Researcher: The target is a DUF4258 domain-containing protein from Pseudomonadota, possibly just one domain of it, and the binder is a nanobody.

Target: MKLGIVSSHARMSMKRRGIPPLALETLFAYGRIEHAPHGSRVVYFSRVGKAALSKLHPPKQIDRWADMYAVLDPQNEVITVGYRTNRIRRH

Starting nanobody: EVQLVESGGGVVQPGGSLRLSCVASRITSSLALMAWYRQTPGNQRDWLATINLGGNTNYADSVKGRFTVSRDNAKNTVYLQMNSLRPEDTALYYCRDSFGNYWGQGTLVTVSS

Co-folded model of the target and the binder:
């Protein structure tokens, strides 16, 4: 599978984290896309998307991919791929 | 390799509507992320709208509320419904398989009184 929209930096991050191209393709196919500052967009699995993902893939794979996210620049190039953490921790 | 063919361009008056189609063939990928762009002479292609396989959409501010992207996965077709067209919408409109990075040839839209 050809990943024509993935930057060199993002490809290196995917390799380092063991994120296969199929995982990223699945994220783009079913993930929620939201605007972020400076014209960028963030793609991640919503609660609904995680449920849909569980119907398509083995449970172990779901656990690994469910917190994955990607950042697109204004030209739809993937500049970051990573895992979401809970960035807001409330007391 | 994915082949994309846009159609539905033409000449319309300001305030008019057009519906563009993008038909995909020779599909070797999921068409996971499909997008529409437009280009005026001497400028880069501007992103307009994106739709993924699951139906999630996103729009550039310049077209939000006027343009609607949709897809018919059984026909491997993506649509762009363009309403309330303005002279500044005059451009060559492209469909893109963003994930595979394949482009169509474009369809011309001219908005002129």
């Amino acid at each position: 599978m050809k990943l024509g929209i993935v930057s060199s930096h993002a490809r290196m991050s995917m390799k380092r984290r063991g994120i296969p191209p199929l995982a990223l393709e699945t994220l783009f196919a079913y993930g929620r896309i939201e605007h972020a500052p400076h014209g960028s967009r963030v793609v991640y699995f919503s609660r609904v998307g995680k449920a849909a993902l569980s119907k398509l893939h083995p449970p172990k794979q779901i656990d690994r991919w469910a917190d994955m996210y990607a950042v697109l620049d204004p030209q739809n190039e993937v500049i970051t791929v990573g895992y979401r953490t809970n960035r807001i921790r409330r007391h | 390799e994915v082949q994309l063919v846009e159609s539905g361009g033409g000449v319309v008056q300001p305030g008019g509507s057009l519906r563009l189609s993008c038909v995909a063939s020779r599909i070797t990928s999921s068409l996971a992320l499909m997008a529409w762009y437009r280009q005026t002479p001497g400028n880069q292609r501007d992103w307009l709208a994106t739709i993924n396989l699951g139906g999630n959409t996103n729009y550039a501010d310049s077209v939000k509320g006027r343009f609607t992207v949709s897809r018919d996965n059984a026909k491997n077709t993506v649509y762009l419904q363009m309403n309330s067209l303005r002279p500044e919408d005059t451009a060559l409109y492209y469909c893109r398989d963003s994930f595979g990075n394949y482009w169509g040839q474009g369809t011309l839209v001219t908005v002129s009184s």

Where is the site?

Modeller: With each chain numbered sequentially, it spans the target's helical stretch around E25, F28 and A29, strand residues R32 to H35 and R41, and loops near G4 and Q75. Every structure, gain, loss and tie here is a computational estimate, not a measurement.

Researcher: Tell me what the nanobody mutation F99H does to affinity.

Modeller: It lowers predicted affinity. F99 in CDR3 rests against the target's M1, L3, L24, E25 and F28, a largely greasy patch that probably suits phenylalanine better than polar histidine. The variant has no reliable pose.

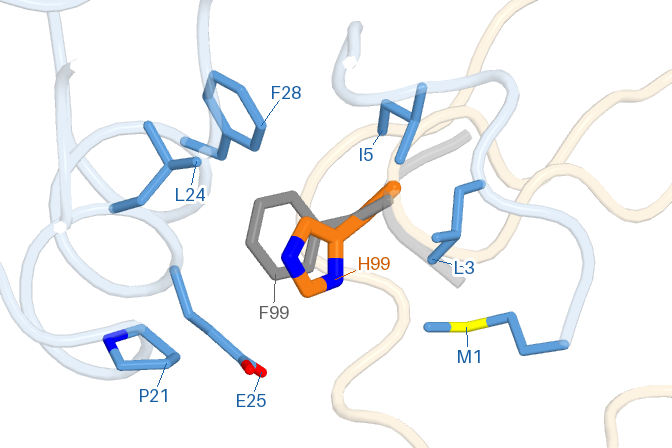
F99H beside target L3, L24, E25 and F28, with the old side chain gray, the new one orange and target residues blue. The close-ups each come from a single predicted structure, whose polar contacts are dashed; the description keeps to bonds found in a majority of the models.

Researcher: Is R96S worth synthesizing for tighter binding?

Modeller: No, it is predicted to bind far worse, with no dependable pose. R96 in CDR3 only grazes the target's I5, Q75 and N76, so its contacts don't explain the loss.

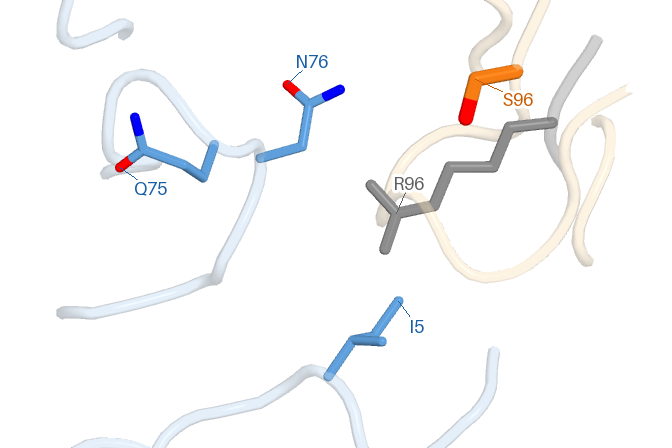
R96S near target I5, Q75 and N76.

Researcher: Is L33S a stronger binder than the running best?

Modeller: No, far weaker in the prediction, and its placement is uncertain. L33 in CDR1 lies against the target's F28. Serine is probably too small and polar to cover that ring.

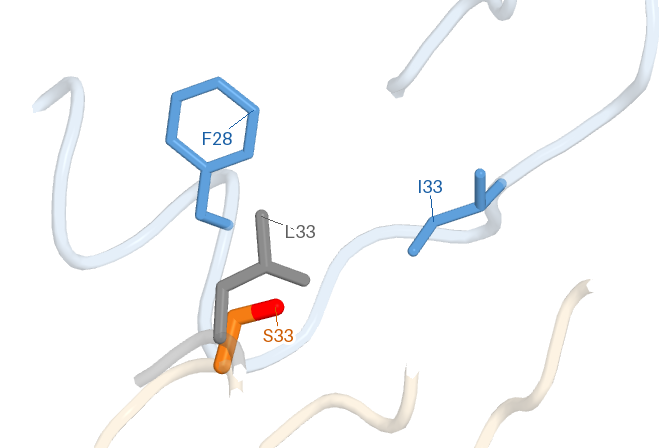
L33S laid onto the earlier design's pose, with target F28 and I33.

Researcher: What do G54L and N58L together do to affinity?

Modeller: They raise predicted affinity, and both carry forward. In CDR2, L54 keeps glycine's backbone hydrogen bond to the target's A29 and adds contact with Y30. L58 gives up asparagine's hydrogen bond to target H35 but touches E34 as well as I33, H35 and R41. Extra nonpolar contact may help, though this variant can't apportion the credit.

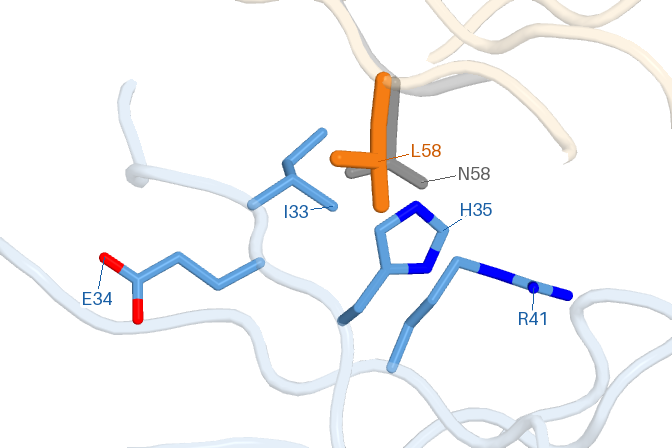
N58L with target I33, E34, H35 and R41.

Researcher: Is L58A worth making?

Modeller: Probably not; predicted binding looks unchanged, so leucine stays. Alanine reaches only the target's I33, while the nanobody's W47 and S98 pick up contacts with target N76. Leucine's wider reach seems dispensable here.

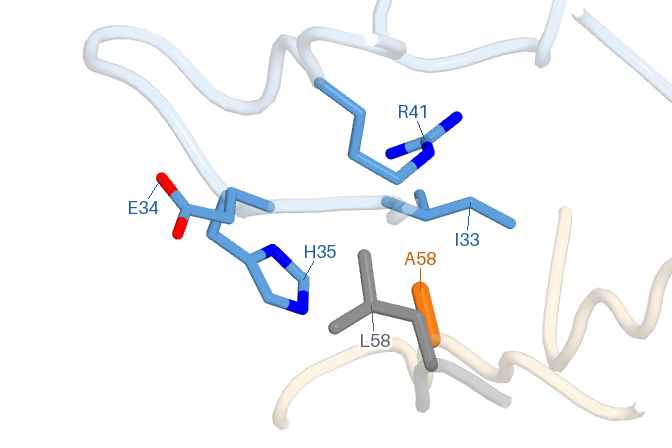
L58A with target I33, E34, H35 and R41.

Researcher: Does A32W with L58D bind more strongly than the running best?

Modeller: No, it is predicted to be weaker. In CDR1, A32 touches the target's F28 and A29; tryptophan trades F28 for E25, and the nanobody's S30 loses its hydrogen bonds to E25. D58 forms a salt bridge with target R41 and a hydrogen bond to H35, but leaves E34. Either mutation could be responsible.

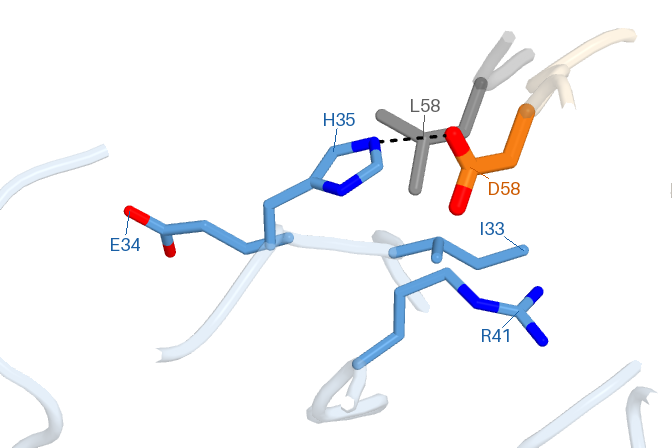
L58D with target I33, E34, H35 and R41.

Researcher: Tell me how N52F with L58N affects affinity.

Modeller: Predicted affinity falls sharply, and no trustworthy pose emerges. N52 in CDR2 hydrogen-bonds to the target's backbone at F28, A29 and G31, which a phenyl ring cannot do. Leucine 58 is lost too, so the effects are entangled.

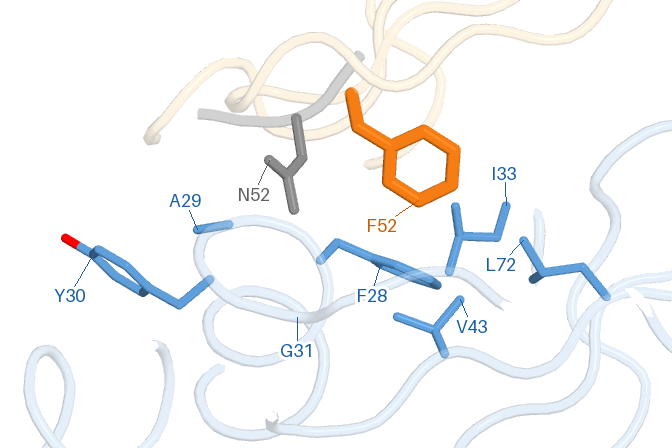
N52F with target F28, A29, Y30 and G31.

Researcher: Would N56D be worth synthesizing?

Modeller: Yes, it is predicted to bind better and becomes the running best. This CDR2 residue exchanges a hydrogen bond to the target's G31 backbone for a salt bridge with R32. The charge pairing plausibly outweighs the hydrogen bonds that the nanobody's N52 and L54 lose to target F28 and A29.

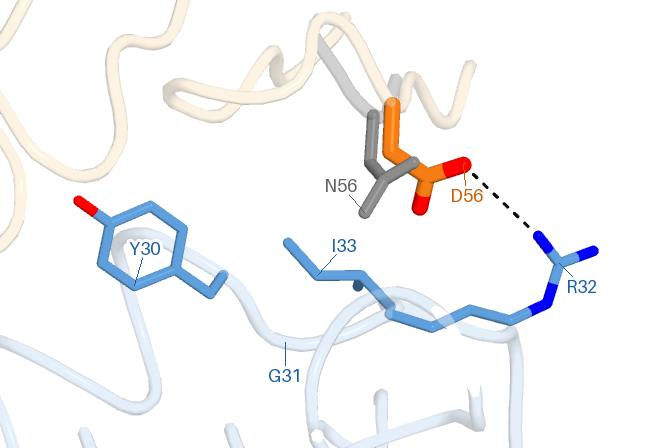
N56D with target G31, R32 and I33.

Researcher: Is A32M stronger than that?

Modeller: No, it is modelled as far weaker. Methionine keeps the target's A29 but loses F28, and the nanobody's S30 again lets go of E25. Since that also happens in the tryptophan variant, bulk here may push CDR1 off the helix.

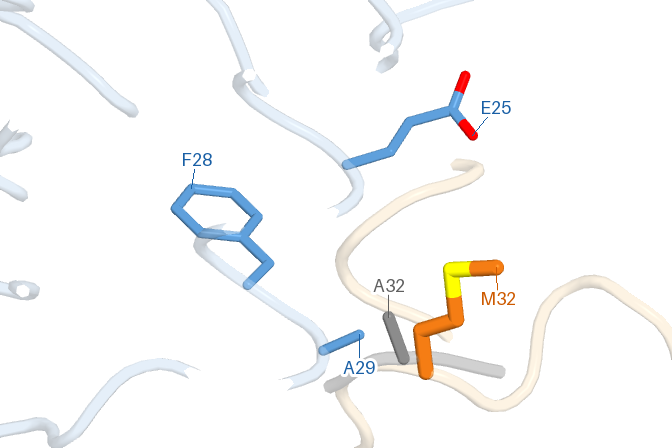
A32M with target E25, F28 and A29.

Researcher: What does L58N alone do to affinity?

Modeller: It lowers predicted affinity greatly. Asparagine keeps the target's I33 and regains the H35 hydrogen bond, but loses contact with E34 and R41, and CDR1 sheds contacts too. As alanine is tolerated with less reach, polarity is a likelier problem than size.

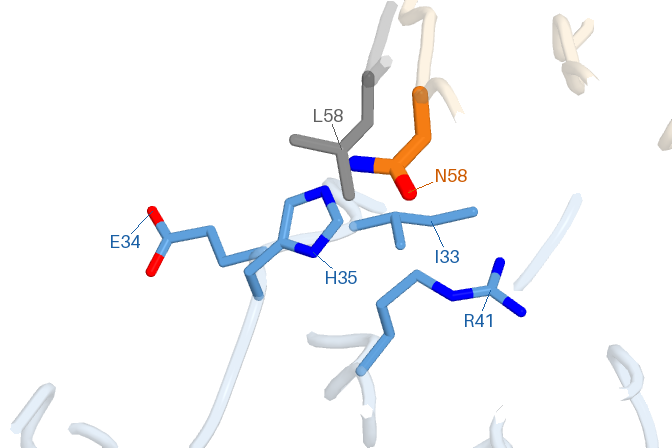
L58N with target I33, E34, H35 and R41.

Researcher: Is L58R worth making?

Modeller: No, it is expected to bind far worse, and its pose is unresolved. Where leucine lies across the target's strand, arginine would bring a long, positive side chain near R41, probably causing crowding or repulsion.

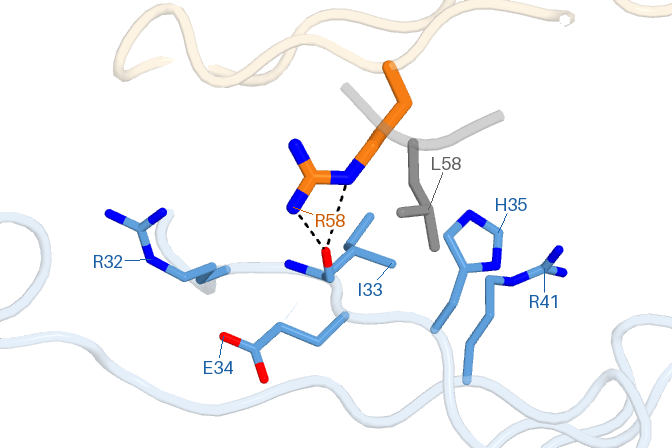
L58R with target R32, I33, H35 and R41.

Researcher: Is S98I a stronger binder than the running best?

Modeller: Yes, it is predicted to be stronger, and it carries forward. In CDR3, serine hardly reaches the target's F28, whereas isoleucine sits against both F28 and N76, probably filling a gap. The framework also gains hydrogen bonds, from Y37 to target N76 and from the R45 backbone to target Q75.

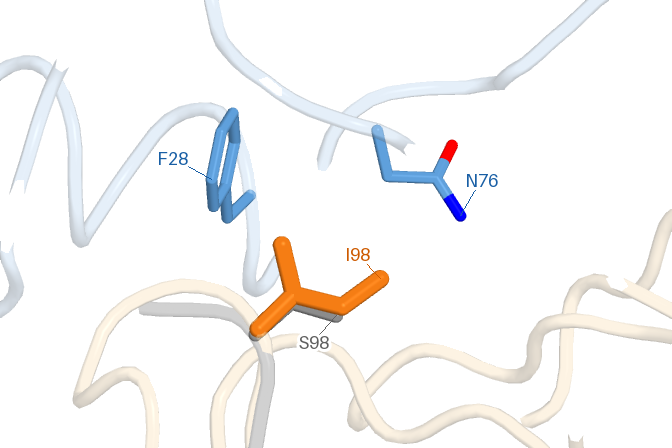
S98I with target F28 and N76.

Researcher: Tell me what Y59F with I98T does to affinity.

Modeller: It leaves predicted affinity about the same, so neither is kept. Position 59 in CDR2 bonds to the target's H35 through its backbone, with or without the hydroxyl. Threonine loses target N76 but keeps F28, hinting that a branched side chain reaching that ring is enough.

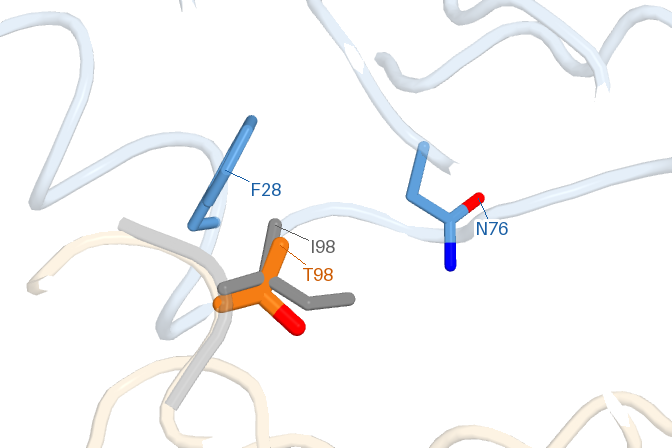
I98T with target F28 and N76.

Researcher: Should I synthesize L58Y for tighter binding?

Modeller: No, the prediction is worse. Tyrosine touches the target's I33 and hydrogen-bonds to its backbone, but loses E34, H35 and R41. The nanobody's Y59 and N52 also lose hydrogen bonds to target H35 and A29, suggesting that the large ring displaces CDR2.

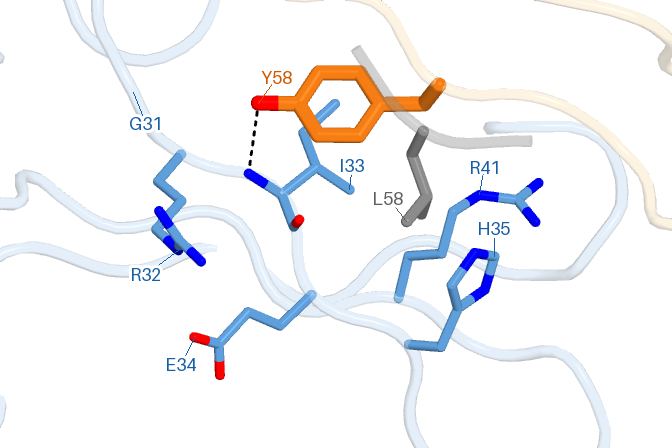
L58Y with target I33, E34, H35 and R41.

Researcher: Is N52M stronger than the running best?

Modeller: No, it is computed to be far weaker, without a credible pose. Methionine cannot replace asparagine's hydrogen bonds to the target's A29 and G31 backbone. With the phenylalanine variant, this suggests the position needs a compact polar group.

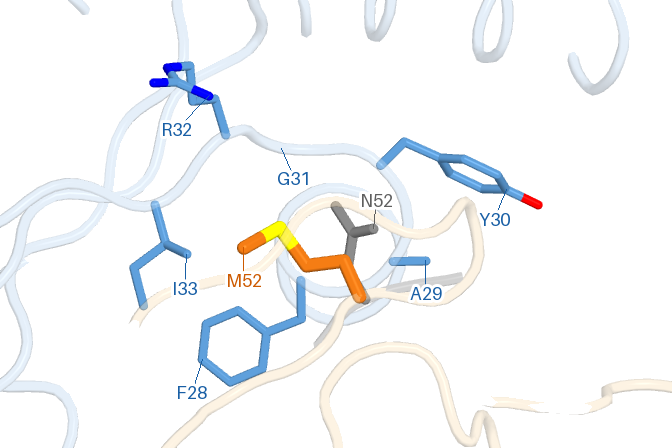
N52M laid onto the earlier design's pose, with target F28, A29 and G31.

Researcher: What do L33M and L53F together do to affinity?

Modeller: Predicted affinity is essentially unchanged, so neither is kept. M33 retains the target's F28 and extends to I33 and V43. F53 in CDR2 preserves leucine's contacts with target A29 and Y30 and its backbone hydrogen bond to A29. These hydrophobic swaps seem tolerated as a pair.

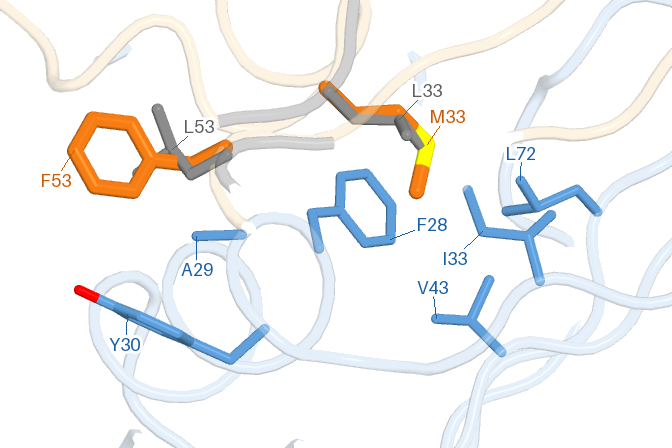
L33M and L53F with target F28, A29, Y30, I33 and V43.

Researcher: Which design is best overall?

Modeller: The one carrying G54L, N56D, N58L and S98I. It is predicted to bind far better than the start, with a confidently modelled interface.

Final nanobody: EVQLVESGGGVVQPGGSLRLSCVASRITSSLALMAWYRQTPGNQRDWLATINLLGDTLYADSVKGRFTVSRDNAKNTVYLQMNSLRPEDTALYYCRDIFGNYWGQGTLVTVSS

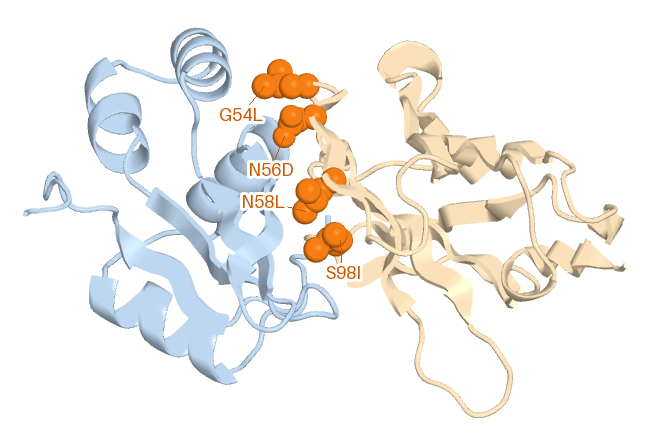
The whole final complex, target pale blue and nanobody pale orange, with side chains that differ from the start as orange spheres.

Researcher: So what does this target want from a binder?

Modeller: The predictions favor hydrophobic cover around the target's F28, from the nanobody's L33, F99 and a branched residue such as I98. They favor a small A32, leaving S30 bonded to target E25, and N52 for hydrogen bonds to the helix-end backbone. Along the target's strand, they favor an acidic D56 facing R32 and a modest nonpolar residue at 58 over I33. L54 against target Y30 fits, though its contribution is never isolated. R96 is best retained; in the final model it bonds to target Q75 and pairs with E77. They disfavor bulk at 32, hydrophobic replacements at 52, serine at 33 or 96, histidine at 99, and polar, charged or bulky side chains at 58.